The target is a type III secretion system effector protein from Enterobacterales.

Target sequence: MKDAYESVRKTKHGKEMIDKLESSNHTYIFREPRKGMEHTCYDPTEFIFYIEKDSDHTSCQSQGKDKACKMTPTPLSVVIAHEMGHAMGEKDDDPGHMNNVKKYENPVRKEMGIPDRMKY

Starting nanobody, numbered sequentially along the chain: QVQLVETGGGLVQAGGSLRLSCAASGSTSDVFNMGWFRQAPGKEREFVATINLVSGRTYYADSVKGRFTISRDNGKNMVYLQMHSLKPEDTAIYYCAATEAVTSIRKDEYDYWGQGTQVTVSS

Computed backbone of the complex, before any changes:
């Protein structure tokens, strides 16, 4: 977990999120999902990032202009950057659910040399 | 399972210095923060200083700012508290603590505790 966190912190956009988390009055923590939980998510009431460390977290990754995106494993660093975006206030309640991806995930992907995520 | 062992406590004259050390062992891969808390007789355990082991961000209680410095040693799983300009009111048991939380200055958010080391500052 700490290596993925450091990878996010080395990006400009990731560091901005991490600086806000670390200066907050809230206690943020990474945990494995509990038995019966569906998957990786952020709990805004307890400030817990639930992260499935052994999942490949496939998402539809860009293959360039005029090509369909391809379902591709997501690095753990990109996974936690997405969940940190929820802690910044972006919920998955917009049409198409792409606001968090566009605002917080894709800027981190770009800095890491990883193609954009095209669909939720 | 994280084990914490403090060393470096003792008796010191007012105005003196001490350096406390905390060795962490066990399953430390998800420990994000380590810190120092202290408890004087008849008082509640209080926050002294913390360091984020990834970012190096530090926090200090107002009562120790400018006198105490928390630091870490990469690769040794060690955290230090350098104490200068010690006062009789710094007399307490000093506890090393660790948490998997990304941020915390609150004692109830720390899961792992050492047994403590006594610091006594005589006037």
């Amino acid at each position: 977990m700490k290596d993925a966190y450091e990878s996010v912190r080395k990006t400009k956009h990731g560091k901005e999120m991490i600086d806000k988390l670390e200066s907050s009055n809230h206690t943020y923590i990474f945990r494995e999902p509990r038995k019966g939980m569906e998957h990786t998510c952020y709990d805004p009431t307890e400030f817990i990032f639930y992260i499935e460390k052994d999942s490949d977290h496939t998402s539809c990754q860009s293959q360039g202009k005029d090509k369909a995106c391809k379902m591709t494993p997501t690095p753990l660093s990109v996974v936690i950057a997405h969940e940190m975006g929820h802690a910044m206030g972006e919920k998955d309640d917009d049409p198409g659910h792409m606001n968090n991806v566009k605002k917080y995930e894709n800027p981190v992907r770009k800095e890491m040399g990883i193609p954009d995520r095209m669909k939720y | 399972q994280v084990q914490l062992v403090e060393t470096g406590g003792g008796l010191v004259q007012a105005g003196g210095s001490l350096r406390l050390s905390c060795a962490a062992s066990g399953s430390t891969s998800d420990v994000f923060n380590m810190g120092w808390f202290r408890q004087a007789p008849g008082k509640e355990r209080e926050f002294v200083a913390t360091i984020n082991l990834v970012s190096g961000r530090t926090y200090y209680a107002d009562s120790v700012k400018g006198r105490f410095t928390i630091s870490r040693d990469n690769g040794k799983n060690m955290v230090y508290l350098q104490m200068h300009s010690l006062k009789p009111e710094d007399t307490a048991i000093y506890y090393c603590a660790a948490t998997e939380a990304v941020t915390s200055i609150r004692k109830d958010e720390y899961d792992y505790w050492g047994q403590g080391t006594q610091v006594t500052v005589s006037s």

All structures and effects on binding described here are computed predictions, not laboratory measurements.

## Trial 1: R57->H

R57, in the binder's CDR2, forms salt bridges with target D19 and E22 and rests against E22. Its replacement by histidine is predicted to destabilize the complex, so the starting design remains the incumbent. The variant cannot be placed reliably on the target. Histidine is shorter and mostly uncharged at neutral pH, which probably makes it a poorer partner for these acidic residues.

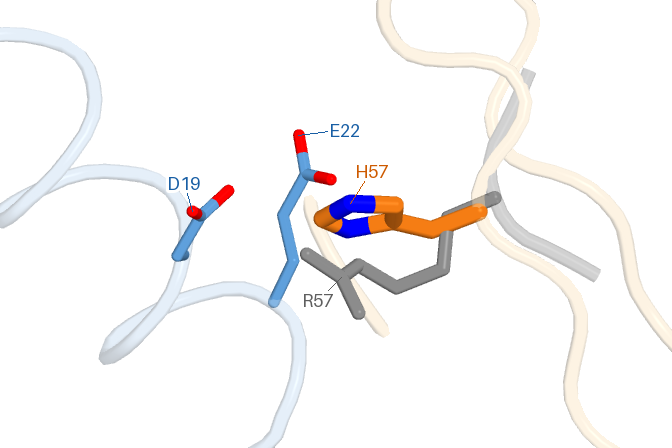
R57->H beside target D19 and E22, with the old side chain in gray, the new one in orange and target residues in blue. Throughout, dashed lines are the polar contacts of just the one model drawn; the text goes by what most predictions agree on, which may be fewer bonds.

## Trial 2: R57->K and E109->V

Lysine replaces the arginine that pairs with target D19 and E22, while valine replaces CDR3 residue E109, which lies against target T27 and hydrogen-bonds to it. The pair comes out far behind in the prediction, with no dependable binding geometry. Lysine keeps the charge but lacks arginine's flat, multidentate end group, and valine has no side-chain hydrogen-bonding capacity. Either change could be responsible.

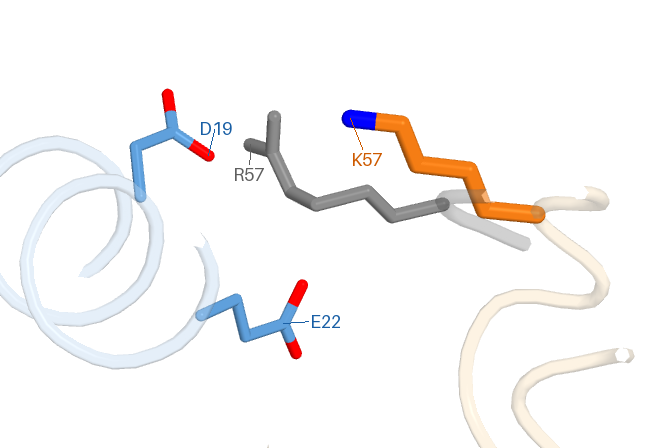
R57->K with target D19 and E22.

## Trial 3: D30->G

In CDR1, binder D30 makes a salt bridge with K53, on a target loop. Substituting glycine is expected to hurt binding. G30 has no persistent contact with the target, and binder E100 also loses its packing against target I29. Removal of the charge pair is the simplest explanation, although a more flexible CDR1 may contribute.

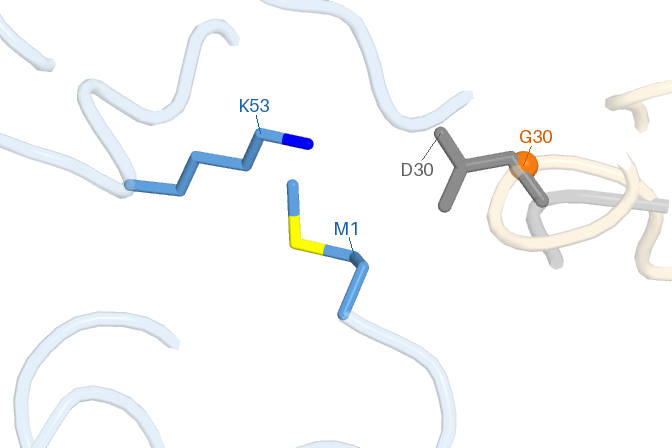
D30->G with target M1 and K53.

## Trial 4: N52->R and E109->T

Binder N52, in CDR2, hydrogen-bonds to target E22, and binder E109 touches and hydrogen-bonds to target T27. Changing them to arginine and threonine is predicted to destabilize the complex. The variant's position on the target is uncertain. Arginine may be too large for its site, or threonine too short to reach T27, but this trial cannot separate the effects.

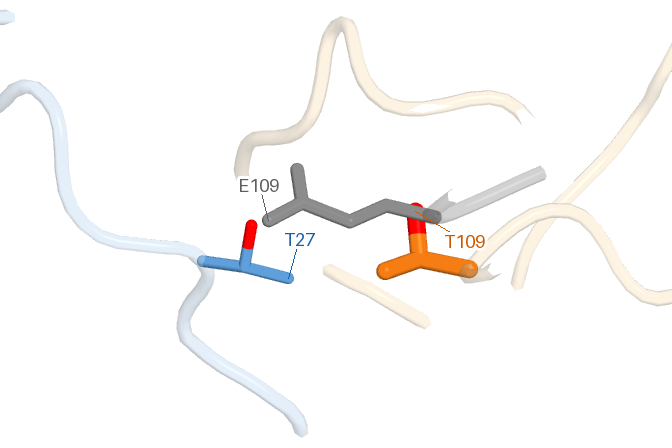
E109->T with target T27.

## Trial 5: N52->R

The same arginine now replaces N52 and its hydrogen bond to target E22, with binder E109 left in place. This variant falls behind the incumbent in the prediction and again lacks a well-defined bound structure. The substitution is thus unfavorable on its own. Although a positive charge would seem to complement E22, the compact amide probably fits the site better.

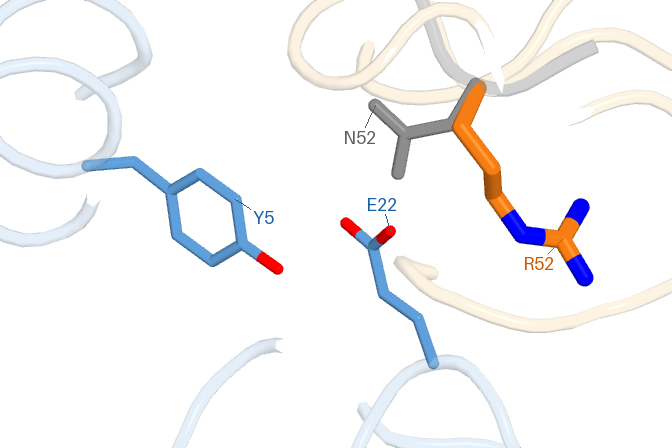
N52->R with target Y5 and E22.

## Trial 6: Y59->F

Y59, in the binder's CDR2, hydrogen-bonds to the backbone of target E22. Removing its hydroxyl leaves the predicted stability essentially unchanged, and the incumbent is retained. F59 only grazes target E22 and S23. The hydrogen bond therefore appears to contribute little.

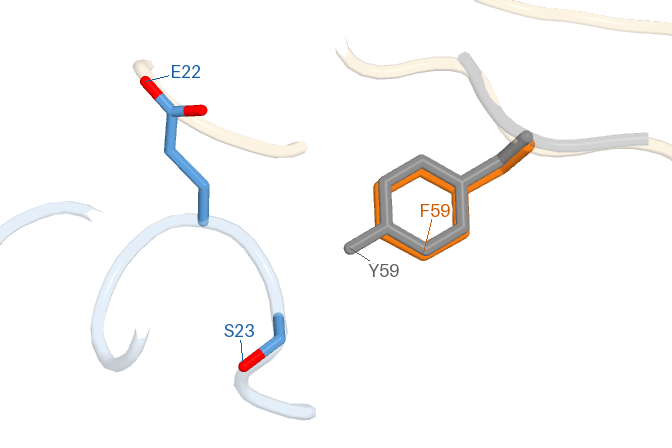
Y59->F with target E22 and S23.

## Trial 7: S104->G

Binder S104, in CDR3, makes only marginal contact with target T27. Glycine here is predicted to destabilize the complex greatly, and no trustworthy binding arrangement emerges. So light a contact does not explain so large an effect. Serine may instead support the shape of CDR3, which glycine would loosen.

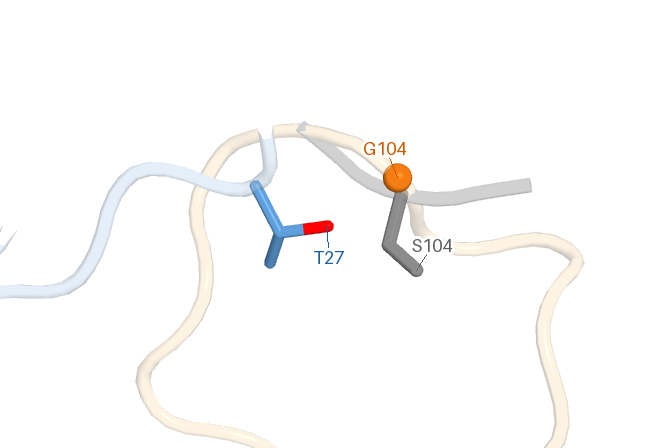
S104->G with target T27.

## Trial 8: S104->N

Asparagine, also polar but larger, replaces the serine that brushes target T27. The prediction puts this variant behind the incumbent. N104 makes no lasting target contact, and binder E100 no longer packs against target I29. That change several residues away suggests that position 104 influences how the loop sits.

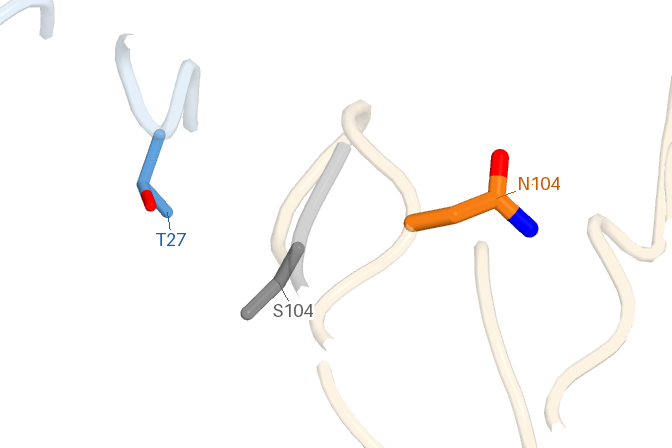
S104->N with target T27.

## Trial 9: E100->W

E100, in the binder's CDR3, lies against I29 on a target strand and forms a salt bridge with target R31. Tryptophan at this position is expected to hurt binding. Its contacts are unknown because the complex is not modelled reliably. The loss of the negative charge, the bulk of the indole ring, or both may outweigh any added hydrophobic surface.

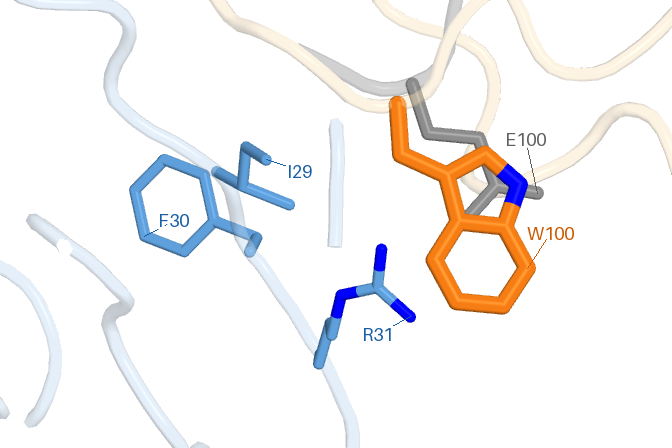
E100->W with target I29, F30 and R31.

## Trial 10: S104->L

A hydrophobic leucine takes the place of binder S104, which lightly touches target T27. The variant comes out far behind in the prediction and has no settled placement on the target. Leucine may crowd the loop or remove a polar interaction that helps to shape it.

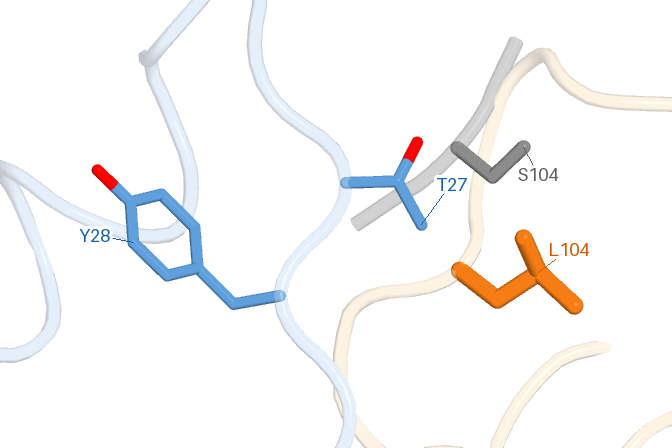
S104->L with target T27 and Y28.

## Trial 11: S104->R

Here the serine near target T27 gives way to a long, positively charged arginine. A large destabilization is predicted, and the binding geometry is again uncertain. Since smaller, larger, polar and nonpolar replacements all fare worse, CDR3 plausibly depends on serine's combination of small size and a hydroxyl. The target contacts alone do not account for this preference.

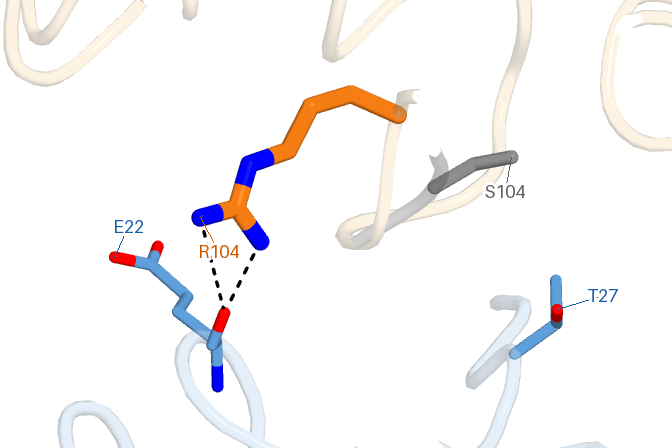
S104->R with target E22 and T27.

## Trial 12: S55->R

Binder S55, in CDR2, hydrogen-bonds to E22 on a target helix. Replacing it with arginine is expected to hurt binding severely. No reliable complex is obtained. Serine's short reach probably suits the close approach to E22, whereas arginine needs more room and could bring its charge near target R9.

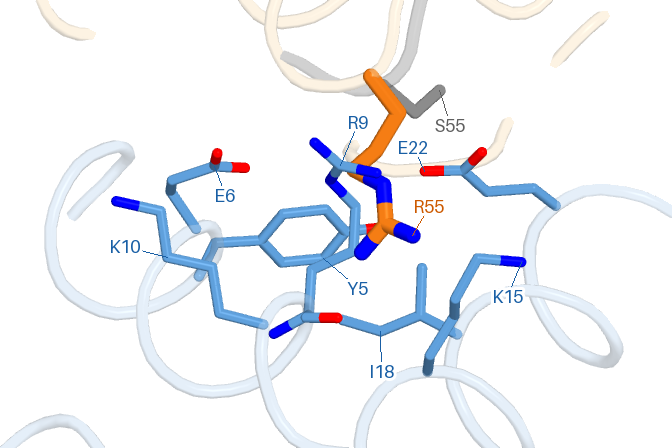
S55->R, laid onto the earlier design's pose, with target Y5, E6, R9, K10, K15, I18 and E22.

## Trial 13: V102->I

V102, in the binder's CDR3, nestles against target Y5, E22, Y28 and F30, and its backbone hydrogen-bonds to that of Y28. Isoleucine is predicted to stabilize the complex, and this variant becomes the incumbent. I102 preserves those interactions and also reaches target F49. The added methylene probably fills this largely aromatic site more completely, while the retained beta branching suits the backbone pairing.

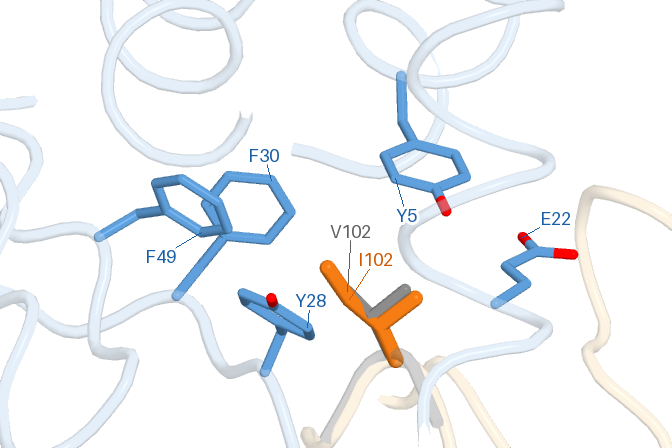
V102->I with target Y5, E22, Y28, F30 and F49.

## Trial 14: S55->R

Arginine again replaces the serine that hydrogen-bonds to target E22, this time in the binder carrying I102. The result is far behind the new incumbent in the prediction, without a dependable bound structure. The change in CDR3 does not appear to compensate for a long, charged side chain at position 55.

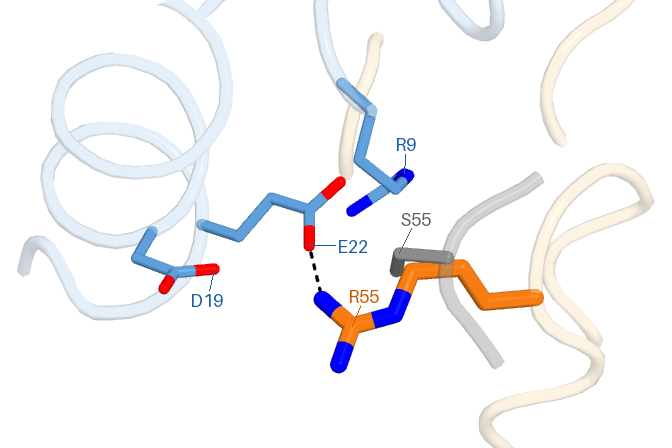
S55->R with target R9, D19 and E22.

## Trial 15: S55->Q

Glutamine offers a neutral alternative to binder S55 and its hydrogen bond with target E22. It is predicted to destabilize the complex markedly, and the variant's placement is unresolved. Positive charge therefore cannot be the whole difficulty at this position. Both glutamine and arginine are much longer than serine, which points to size as the likely constraint.

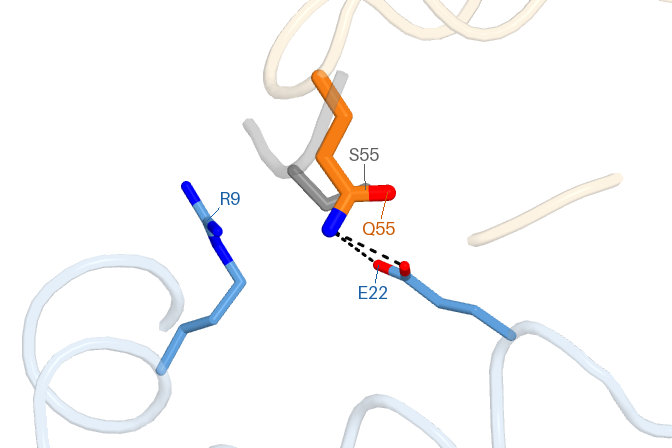
S55->Q with target R9 and E22.

## Trial 16: N52->R and E109->Q

In the I102 incumbent, arginine replaces N52, a hydrogen-bond partner of target E22, and glutamine replaces E109, which contacts and hydrogen-bonds to target T27. Together they are expected to hurt binding, and neither is kept.

R52 lies against E22 and hydrogen-bonds to its backbone, while Q109 preserves the interactions with T27. Binder T103 gains a hydrogen bond to the backbone of target H26, but binder I102 loses its packing on E22. Accommodating arginine may disturb the fit around E22, in line with its earlier results, although a cost from Q109 cannot be excluded.

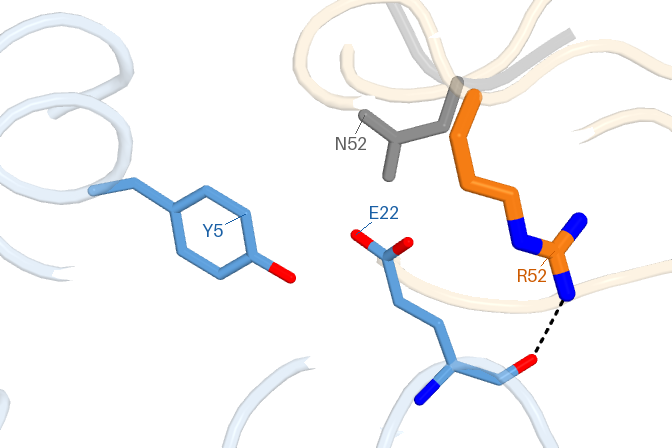
N52->R with target Y5 and E22.

## Trial 17: T103->N

Binder T103, next to I102 in CDR3, rests against target E22. With asparagine here, the design comes out ahead in the prediction and becomes the incumbent, carrying both I102 and N103. The new residue stays against E22 and hydrogen-bonds to the backbone of target L21, S24, H26 and Y28. Its amide can both donate and accept hydrogen bonds, which likely suits the exposed backbone where the target helix gives way to a loop.

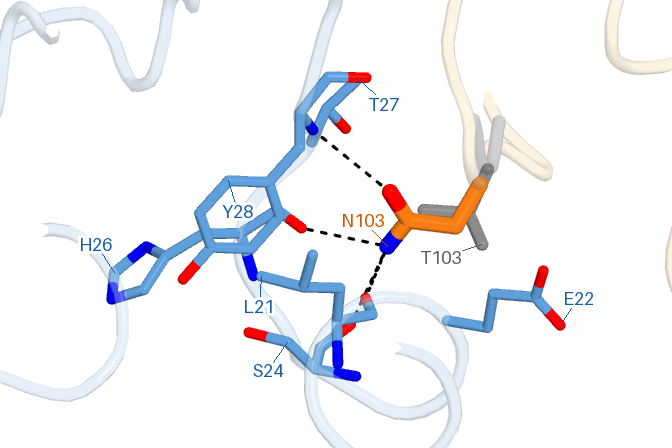
T103->N with target L21, E22, S24, H26, T27 and Y28.

## Trial 18: F32->L and N33->G

Both substitutions fall in the binder's CDR1, where F32 packs against target M1, K2, Y5 and F30, and N33 has no persistent target contact. The combination is expected to help binding, and both changes are carried forward.

L32 keeps the contacts with K2, Y5 and F30 but not M1, and G33 remains clear of the target. Binder S29 gains a backbone-to-backbone hydrogen bond with target K2, while binder D30 now rests on target M1 and hydrogen-bonds to its backbone. Lost are the backbone hydrogen bond from binder V31 to target K2, the salt bridge from binder R57 to target D19, and the packing of binder E100 on target I29. Smaller side chains may let CDR1 settle differently against the target's N-terminus, but neither substitution can be credited alone.

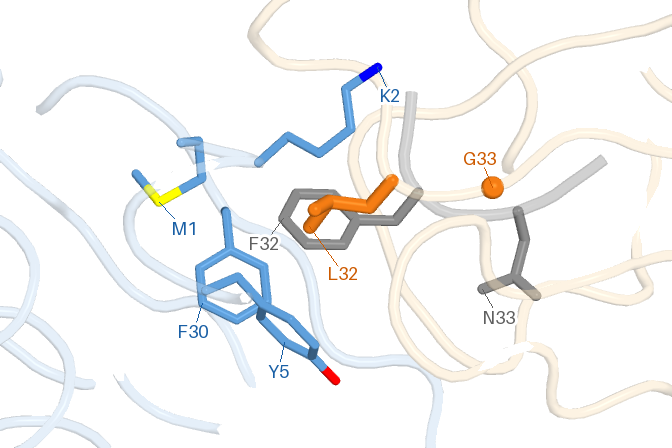
F32->L and N33->G with target M1, K2, Y5 and F30.

## Final design and target preferences

The best design combines F32->L, N33->G, V102->I and T103->N. It comes out far ahead of the starting nanobody in the prediction, and its interface is modelled with confidence.

Final sequence: QVQLVETGGGLVQAGGSLRLSCAASGSTSDVLGMGWFRQAPGKEREFVATINLVSGRTYYADSVKGRFTISRDNGKNMVYLQMHSLKPEDTAIYYCAATEAINSIRKDEYDYWGQGTQVTVSS

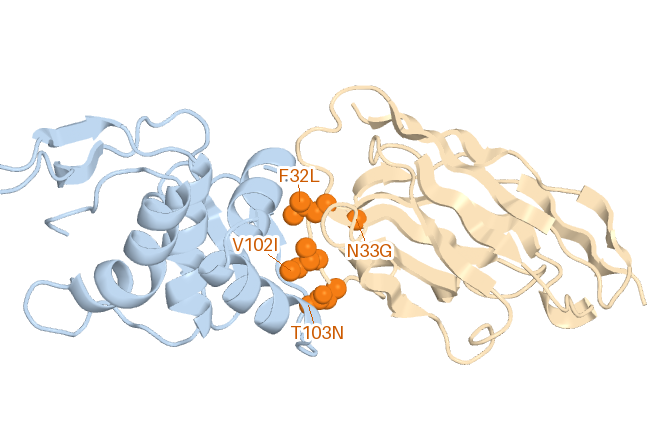
The whole final complex, with the target in pale blue, the binder in pale orange and side chains that differ from the start as orange spheres.

The predictions favor a binder that combines hydrophobic packing around target Y5 with well-placed polar groups around target E22. In CDR3, isoleucine is preferred to valine at position 102. In the final model it lies against target Y5, L21 and Y28 and pairs with the Y28 backbone. Asparagine at 103 supplies hydrogen bonds to the backbone of target L21 and H26. Glutamate at 100 is preferred to tryptophan, and E109 retains its hydrogen bond to target T27, though it is never varied alone.

In CDR2, the predictions favor compact polar residues, N52 and S55, as partners for target E22, with R57 packed against target E22 and S23. Binder V54, which is untested, covers target K2, Y5 and E6, and the hydroxyl of binder Y59 appears dispensable. In CDR1, the favored arrangement has an acidic D30 opposite target K53, together with the L32 and G33 pair, whose leucine meets target K2, Y5 and F30.

The changes to avoid, according to the predictions, are long side chains at binder positions 52 and 55, histidine at 57, glycine at 30, tryptophan at 100, and every tested replacement of S104, which seems to matter despite having almost no contact with the target.